# A helical minibinder against a fungal W2 domain-containing protein

The starting design is a 91-residue minibinder, and its target is a W2 domain-containing protein from Hypocreomycetidae.

Target: MGLRLATDASDDMMRRAVATAFAARAAELLTPQQGSLEASRAAERALTQHRGAARFVADVGVAGAHVDFILALQRALLRVAGGASKMGTLLSALLQQLYGLDVVDEEAILEWWADERAVEGDEGMVVLKERCAKLVEWLEDASEEDDDDE

Starting design: MIADLILEIIDFMLEYPEIKPVVKEYFEKADELEEKSSGLSEEEKYIAFLLIFIELIFAIYDLMSEKGIKDPDFDEFLEEAKEIYKEIKSQ

Structure prediction before any mutation:
Amino acid sequence: MGLRLATDASDDMMRRAVATAFAARAAELLTPQQGSLEASRAAERALTQHRGAARFVADVGVAGAHVDFILALQRALLRVAGGASKMGTLLSALLQQLYGLDVVDEEAILEWWADERAVEGDEGMVVLKERCAKLVEWLEDASEEDDDDE
Amino acid sequence: MIADLILEIIDFMLEYPEIKPVVKEYFEKADELEEKSSGLSEEEKYIAFLLIFIELIFAIYDLMSEKGIKDPDFDEFLEEAKEIYKEIKSQ
């Protein structure tokens, strides 16, 4: 069965590697021994320092692939030292920056929020997800509250 | 360290699509290494992955040279990769 040419399997692998790399880079910027950046600044810096990699994620063009990327980012952040609560705050900041840079949209974030995989495997996944609750509420409220003209 | 290499490699891939097949080949090698590395220590895994990406940078340079592509930013990246390679060998 030659489905490999149709499925972008190697591209999925590269996106997972990019998720791992962004998680590691953002965490380094957030919690180095040098008194580092706030979460929003660390997330912004990690993404804008590597615009090609961010564009590679954005260009996938399929909402399900963006959910998979967010899941990969969540899993990668759970593996980074610093504790699930702190990494959950960073995840929220990364999602805000990804949204602001048009890498992922509201639909992808909300689909991720509803996806059972976001709480699978490790209790730390739940902690990371729950730190994003305010972001999700903000997205839902802003979408319903804002005039649709813009 | 590996994070920085990965992100830079992908950045160059978007600038020079000609190198994507080589990049894909080496990411497949990294994936196979992860599957086969259960008997390795964390340090051994890290070094093995680092070497895969360093070798990828060398392979990208060879391909760019064959195609007559010159990029001073890539040359700088290559020099960093060479330094990392020297550090690995000195251990």
């Amino acid at each position: 069965m030659g489905l490999r040419l149709a499925t972008d399997a190697s591209d999925d692998m590269m996106r997972r590697a990019v998720a791992t790399a962004f998680a590691a880079r953002a965490a380094e910027l957030l919690t180095p021994q040098q008194g580092s950046l706030e979460a929003s600044r660390a997330a912004e810096r990690a993404l804008t320092q590597h615009r090609g990699a961010a564009r590679f994620v954005a260009d996938v063009g399929v909402a399900g692939a963006h959910v998979d990327f967010i899941l990969a980012l969540q899993r990668a952040l759970l593996r980074v030292a610093g504790g699930a609560s702190k990494m959950g705050t960073l995840l929220s900041a990364l999602l805000q920056q990804l949204y602001g840079l048009d890498v992922v949209d509201e639909e992808a974030i909300l689909e991720w929020w509803a996806d059972e995989r976001a709480v699978e495997g490790d209790e730390g996944m739940v902690v990371l997800k729950e730190r994003c609750a305010k972001l999700v509420e903000w997205l839902e409220d802003a979408s319903e509250e804002d005039d649709d003209d813009e | 360290m590996i994070a920085d290499l990965i992100l830079e490699i992908i950045d160059f891939m978007l600038e020079y699509p000609e190198i994507k097949p080589v990049v894909k080949e080496y990411f497949e090698k990294a994936d196979e290494l992860e599957e086969k590395s259960s008997g390795l220590s964390e340090e051994e895994k890290y070094i093995a992955f680092l070497l895969i990406f360093i070798e990828l940078i060398f392979a990208i340079y060879d391909l760019m040279s064959e195609k007559g592509i010159k990029d001073p930013d890539f040359d700088e990246f290559l020099e960093e990769a060479k330094e990392i390679y020297k550090e690995i060998k000195s251990q």

The binder lays its first two helices against a largely helical site. On the first, Leu7 rests against target Ala21, Phe22, Arg25 and His50, Ile10 meets target Ala53 and Phe56, and Asp11 hydrogen-bonds to target His50. The second runs past target Ser10, Asp11, Met13 and Met14.

All structures and all changes in binding described here come from computation, and no measurement confirms them. Each mutant is compared with its parent, the best design up to that point. Residues belong to the binder unless assigned to the target.

## Glutamine in place of Asp11, tyrosine in place of Leu14, leucine in place of Glu28

Besides its bond to target His50, Asp11 hydrogen-bonds to the backbone of target Gly52 and Ala53. Leu14 touches target Gly52 and Phe56, and Glu28 touches target Met13.

The mutant is predicted to weaken binding, so the starting design remains the parent. Tyr14 gains a hydrogen bond to target Asp59 and Leu28 adds contact with target Ser10, but Gln11 only grazes its neighbours. Losing the aspartate's hydrogen bonds probably outweighs the gains.

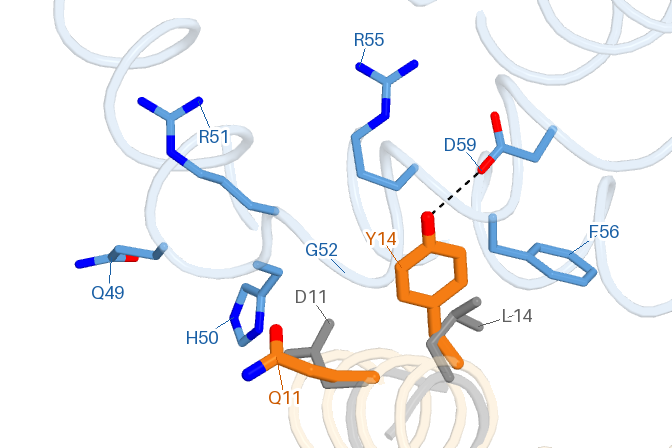
Gln11 and Tyr14 near target His50, Phe56 and Asp59, with old side chains gray, new ones orange and target residues blue. These views use one predicted model apiece and draw its polar contacts as dashes; the text follows the consensus of the predictions, so the two can differ.

## Asparagine in place of Ile6, isoleucine in place of Asp31

Ile6 covers target Ala17 and Ala21, while Asp31 lies against target Met13.

Together the mutations are predicted to diminish binding sharply, and neither is kept. No reliable bound structure emerges. A polar amide may be a poor cover for two alanine methyl groups, though Ile31 could also contribute.

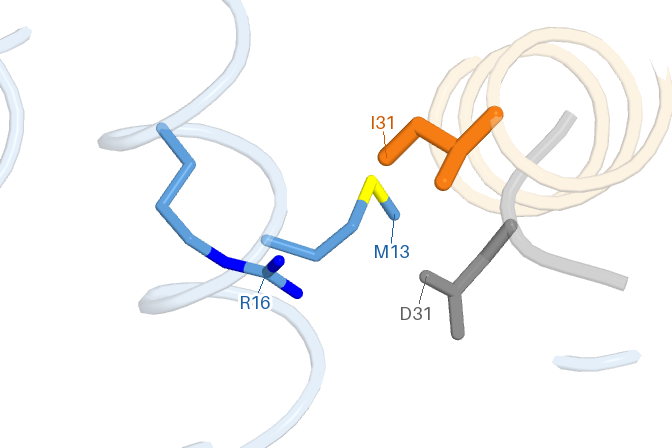
Isoleucine in place of Asp31, near target Met13 and Arg16.

## Leucine in place of Ile9, arginine in place of Leu14, tyrosine in place of Phe27

Ile9 has no consistent contact with the target. Leu14 meets target Gly52 and Phe56, and Phe27 sits on target Met13, Met14 and Ala17.

This combination is predicted to weaken binding greatly and is dropped. Its placement is uncertain, but one possible cost is the tyrosine hydroxyl entering a nonpolar patch.

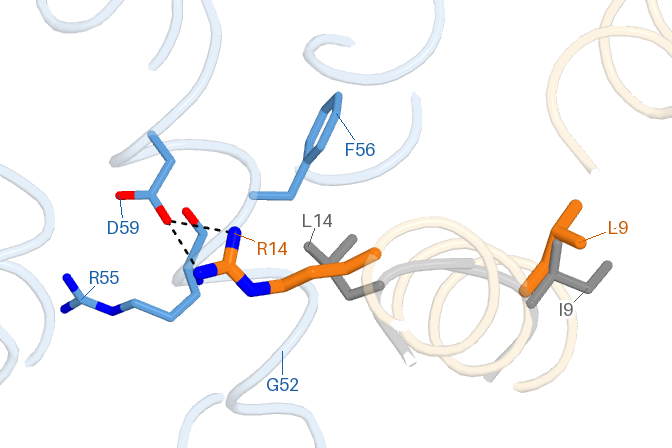
The Arg14 and Leu9 mutations, with target Arg55, Phe56 and Asp59.

## Histidine in place of Asp11, isoleucine in place of Lys20, tryptophan in place of Lys24

Asp11 bonds to the target loop around His50. Both lysines form salt bridges with the target's own Asp11, and Lys24 also hydrogen-bonds to target Ser10 and touches target Met14.

Predicted binding is much diminished, and the parent stands. The complex cannot be modelled confidently, perhaps because polar anchors vanish from both helices at once.

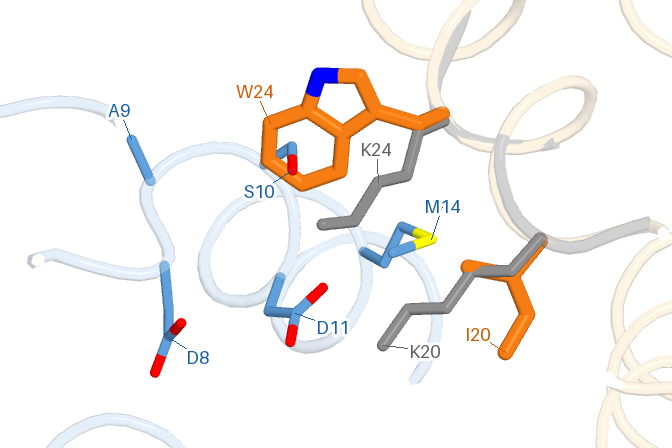
Trp24 and Ile20 laid onto the parent's pose, near target Ser10, Asp11 and Met14.

## Valine in place of Ala3, isoleucine in place of Lys24, methionine in place of Phe27

Ala3 touches target Ala21, Lys24 engages target Ser10, Asp11 and Met14, and Phe27 covers target Met13, Met14 and Ala17.

These mutations are predicted to weaken binding severely and are discarded. With no dependable structure, the cause stays open, although flexible methionine may fill the patch less well than a flat ring.

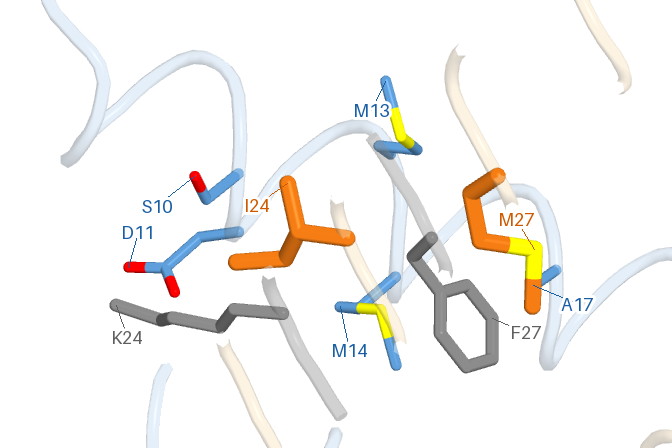
Ile24 and Met27 near target Ser10, Met13, Met14 and Ala17.

## Asparagine in place of Leu7, phenylalanine in place of Met13, serine in place of Leu14

Leu7 nestles against target Ala21, Phe22, Arg25 and His50. Met13 and Leu14 both touch target Phe56.

The result is a steep predicted drop in binding, with no credible docking arrangement, so the parent is retained. Exchanging two leucines for small polar residues probably strips away much of the helix's hydrophobic contact.

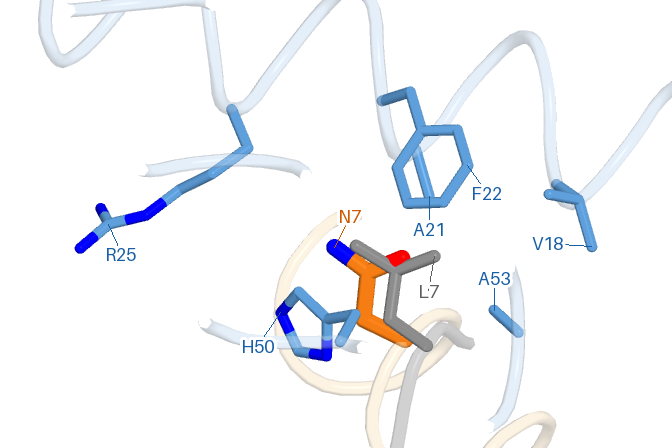
Asparagine in place of Leu7, among target Ala21, Phe22, Arg25 and His50.

## Leucine in place of both Asp11 and Glu28

Asp11 bonds to target His50, Gly52 and Ala53, whereas Glu28 simply leans on target Met13.

The pair is predicted to diminish binding greatly and is not adopted. No trustworthy complex results. Leucine's side chain cannot accept hydrogen bonds, making position 11 the likelier problem.

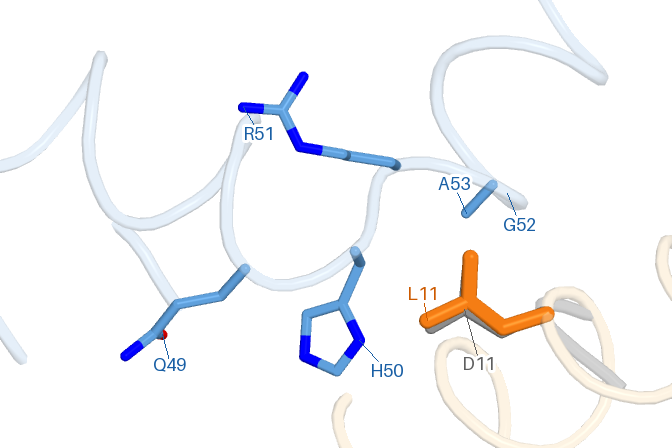
Leu11 laid onto the parent's pose, beside target His50, Gly52 and Ala53.

## Valine in place of Lys24, glutamine in place of Glu28, phenylalanine in place of Leu33

Lys24 has polar links to target Ser10 and Asp11 and touches target Met14. Glu28 contacts target Met13, and Leu33 has no regular partner on the target.

This mutant is predicted to strengthen binding and becomes the parent. Val24 gives up the polar links but still packs against target Ser10 and Met14. Gln28 stays on target Met13, and Phe33 makes no lasting contact.

Removing two charges beside the target's methionines may lower the cost of shedding water. No mutation can be credited alone, however, and hydrophobicity at position 24 is no guarantee, since the mutants carrying isoleucine or tryptophan there fare poorly.

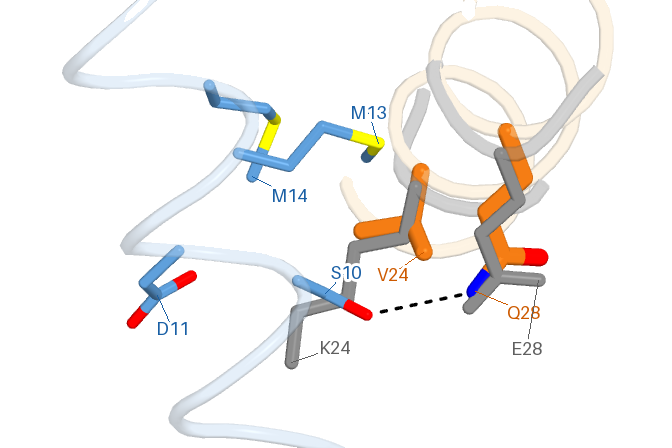
Val24 and Gln28 near target Ser10, Asp11, Met13 and Met14.

## Methionine in place of Leu7, glutamate in place of Asp31

In the new parent, Leu7 meets target Ala21, Phe22 and His50, and Asp31 touches target Met13.

The mutations are predicted to weaken binding markedly and are set aside. Met7 reaches target Ala53 as well, and Glu31 gains a salt bridge with target Arg16. However, the hydrogen bond to target His50 passes from Asp11 to Asp4, which stops packing against target Arg25. The longer methionine may be disturbing this polar network.

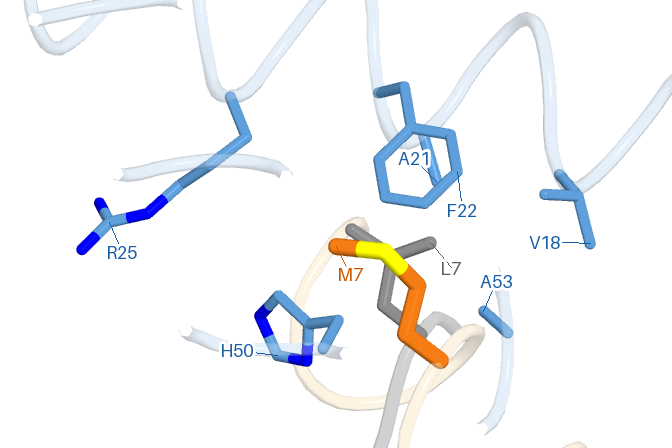
Methionine in place of Leu7, among target Ala21, Phe22, His50 and Ala53.

## Proline in place of Glu8, threonine in place of Asp11

Glu8 only brushes target His50, while Asp11 bonds to it and to the nearby backbone.

Modelled binding is far weaker, and the parent stays. Pro8 packs against target His50, but Thr11 merely touches target Gly52, and Asp4 loses its salt bridge with target Arg25. The missing bonds probably matter, and proline may also distort the helix.

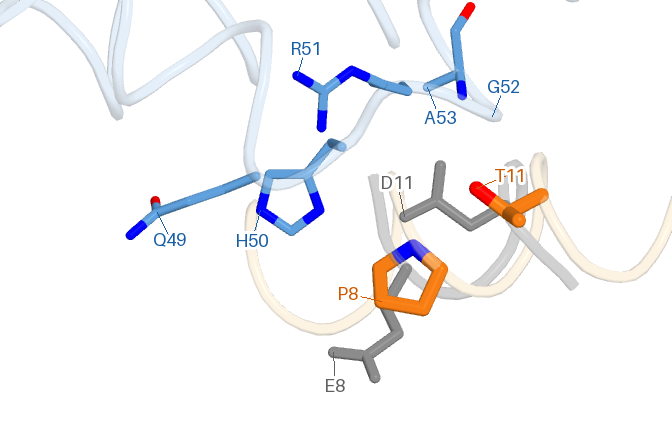
Thr11 and Pro8 near target His50, Gly52 and Ala53.

## Tyrosine in place of Asp4, threonine in place of Ile6, glutamine in place of Met13

Asp4 pairs with target Arg25, though it also lies near the like charge of target Glu28. Ile6 touches target Ala21, and Met13 meets target Met14 and Phe56.

The trio is predicted to diminish binding heavily and is rejected. Thr6 contacts target Ala17 and Ala21, but Tyr4 and Gln13 hardly reach the target, and Asp11 lets go of target His50. Lost charge pairing and looser packing seem to outweigh any relief from repulsion.

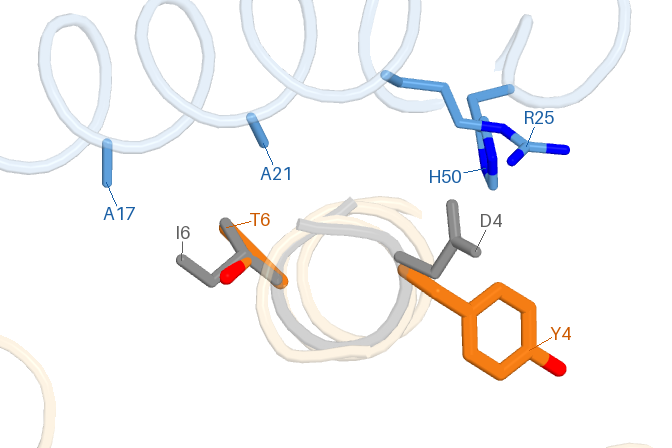
Thr6 and Tyr4 near target Ala17, Ala21, Arg25 and His50.

## Phenylalanine in place of Asp11, tyrosine in place of Phe27, glutamate in place of Asp31

Asp11 holds the target's His50 loop, while Phe27 and Asp31 both touch target Met13.

A large loss of binding is predicted, leaving the parent unchanged and the mutant without a convincing position. A bulky ring cannot supply aspartate's hydrogen bonds, although the other two substitutions have each appeared in a weaker mutant too.

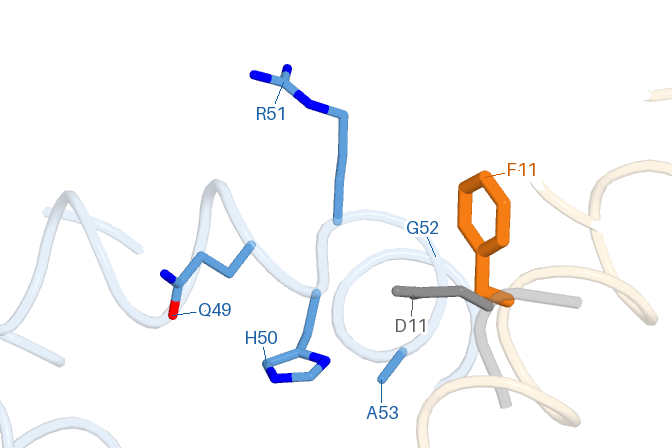
Phenylalanine in place of Asp11, beside target His50, Gly52 and Ala53.

## Methionine in place of Leu7, lysine in place of Ile10

Leu7 contacts target Ala21, Phe22 and His50, and Ile10 fits against target Val18, Ala53 and Phe56.

This mutant is predicted to weaken binding drastically and goes no further. Its binding mode is unresolved. Lysine would put a charge in nonpolar surroundings, plausibly adding to any cost of Met7.

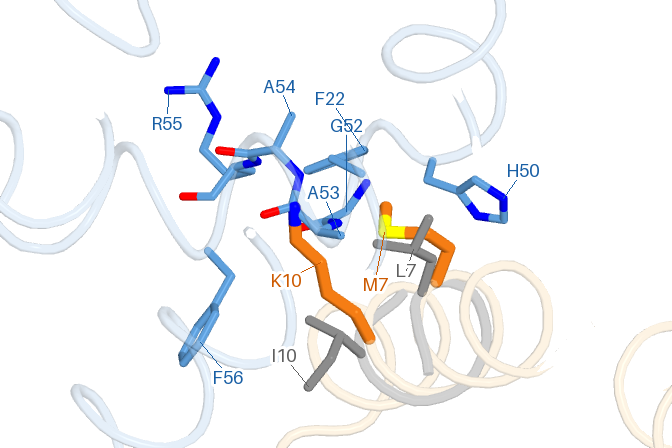
Met7 and Lys10 laid onto the parent's pose, near target Phe22, His50, Ala53 and Phe56.

## Valine in place of Ala3, Ile10 and Asp11

Ala3 touches target Ala21, Ile10 meets target Val18, Ala53 and Phe56, and Asp11 bonds to the adjoining target loop.

The three valines are predicted to diminish binding strongly, and none is kept. No firm structure is obtained. Shorter packing at position 10, lost bonds at position 11 and valine's modest helix propensity could all contribute.

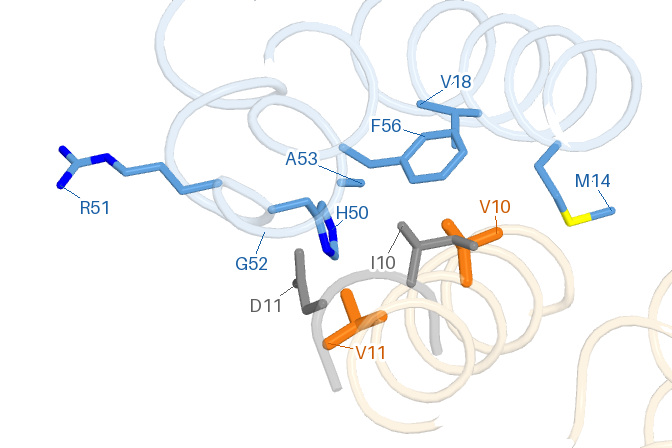
Val10 and Val11 near target Val18, His50, Ala53 and Phe56.

## Aspartate in place of Ala3, arginine in place of Leu14

Ala3 lies on target Ala21, and Leu14 on target Gly52 and Phe56.

Predicted binding is essentially unchanged, so the parent is kept. Asp3 adds contact with target Ala24. Arg14 leaves target Phe56, packs against target Arg55 and forms a salt bridge with target Asp59, while Asp4 loses its bridge to target Arg25. Gains and losses appear to cancel. Arginine can evidently be accommodated here, so it may not explain the earlier Arg14 mutant's decline.

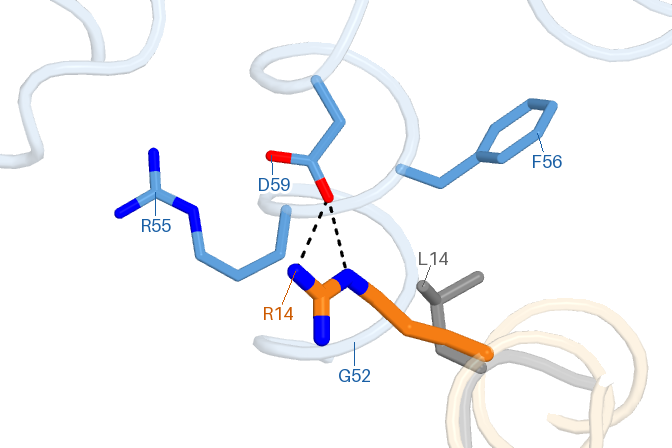
Arginine in place of Leu14, near target Gly52, Arg55, Phe56 and Asp59.

## Glutamate in place of Asp4, glutamine in place of Leu7, asparagine in place of Gln28

Asp4 pairs with target Arg25, Leu7 meets target Ala21, Phe22 and His50, and Gln28 touches target Met13.

The set is predicted to weaken binding considerably and is abandoned. Its contacts cannot be assigned reliably, but a polar amide beside target Phe22 is again a reasonable suspect.

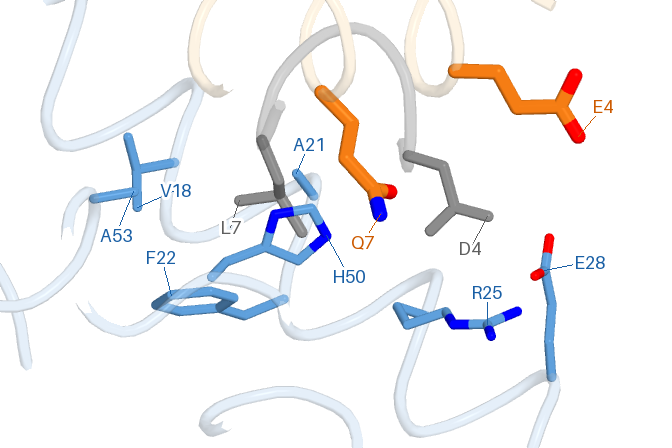
Gln7 and Glu4 near target Phe22, Arg25, Glu28 and His50.

## Serine in place of Met1, methionine in place of Leu14

Met1 makes only glancing contact with target Glu28. Leu14 rests on target Gly52 and Phe56.

These mutations are predicted to boost binding, and both pass into a new parent. Ser1 hydrogen-bonds to target Glu28, Met14 keeps leucine's contacts while adding target Arg55, and Asp4 gains a hydrogen bond to target His50. A small polar residue seems suited to the acidic partner, and a flexible nonpolar chain to the surface around target Phe56, though their contributions cannot be separated.

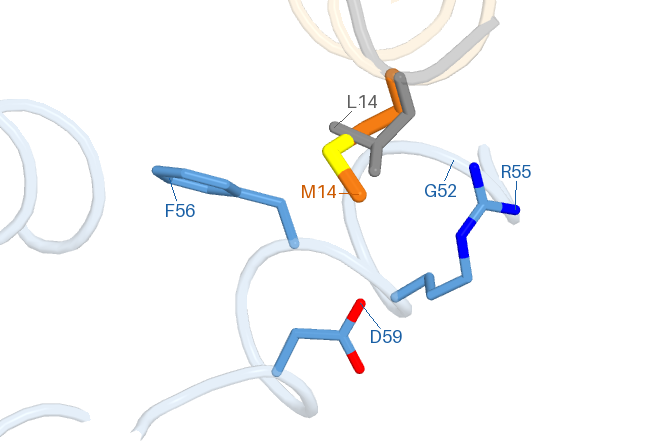
Methionine in place of Leu14, near target Gly52, Arg55 and Phe56.

## Glycine in place of Ser38, glutamine in place of Glu83

Neither Ser38, in a loop, nor Glu83, on the fourth helix, has a persistent target contact.

The mutant is predicted to leave binding much as it is, and the parent is retained. The new residues also stay off the interface, which probably explains the lack of effect.

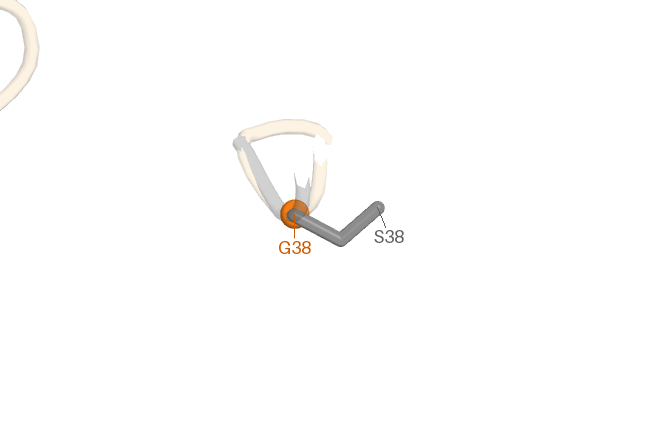
Glycine in place of Ser38, with no target residue close enough to be drawn.

## What the target wants from a binder

The best design carries Ser1, Met14, Val24, Gln28 and Phe33. Its interface is modelled with confidence, and it is predicted to bind much more strongly than the starting design.

Final design: SIADLILEIIDFMMEYPEIKPVVVEYFQKADEFEEKSSGLSEEEKYIAFLLIFIELIFAIYDLMSEKGIKDPDFDEFLEEAKEIYKEIKSQ

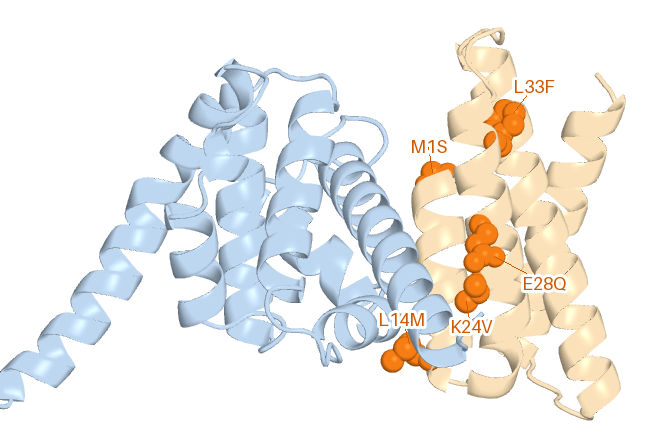
The final complex, with the target pale blue, the binder pale orange and side chains that differ from the start as orange spheres.

The predictions favor a nonpolar face on the first helix: Ile6 on target Ala21, Leu7 against target Phe22, and Ile10, Met13 and Met14 around target Phe56. On the second helix they favor Phe27 over the target's methionines, with uncharged Val24 and Gln28 alongside.

Polar groups hold the edges. Every mutant lacking Asp11 is predicted to bind more weakly, suggesting that the target's His50 loop needs a short carboxylate. Asp4 pairs with target Arg25, Ser1 bonds to target Glu28, and Lys20 bridges to target Asp11.

Because mutations always come in groups, these preferences are inferences. The predictions argue against replacing Asp11 or Leu7, putting polar side chains at positions 6 and 10, or placing proline in the first helix. They also discourage accepting a new salt bridge or hydrogen bond at the price of established ones.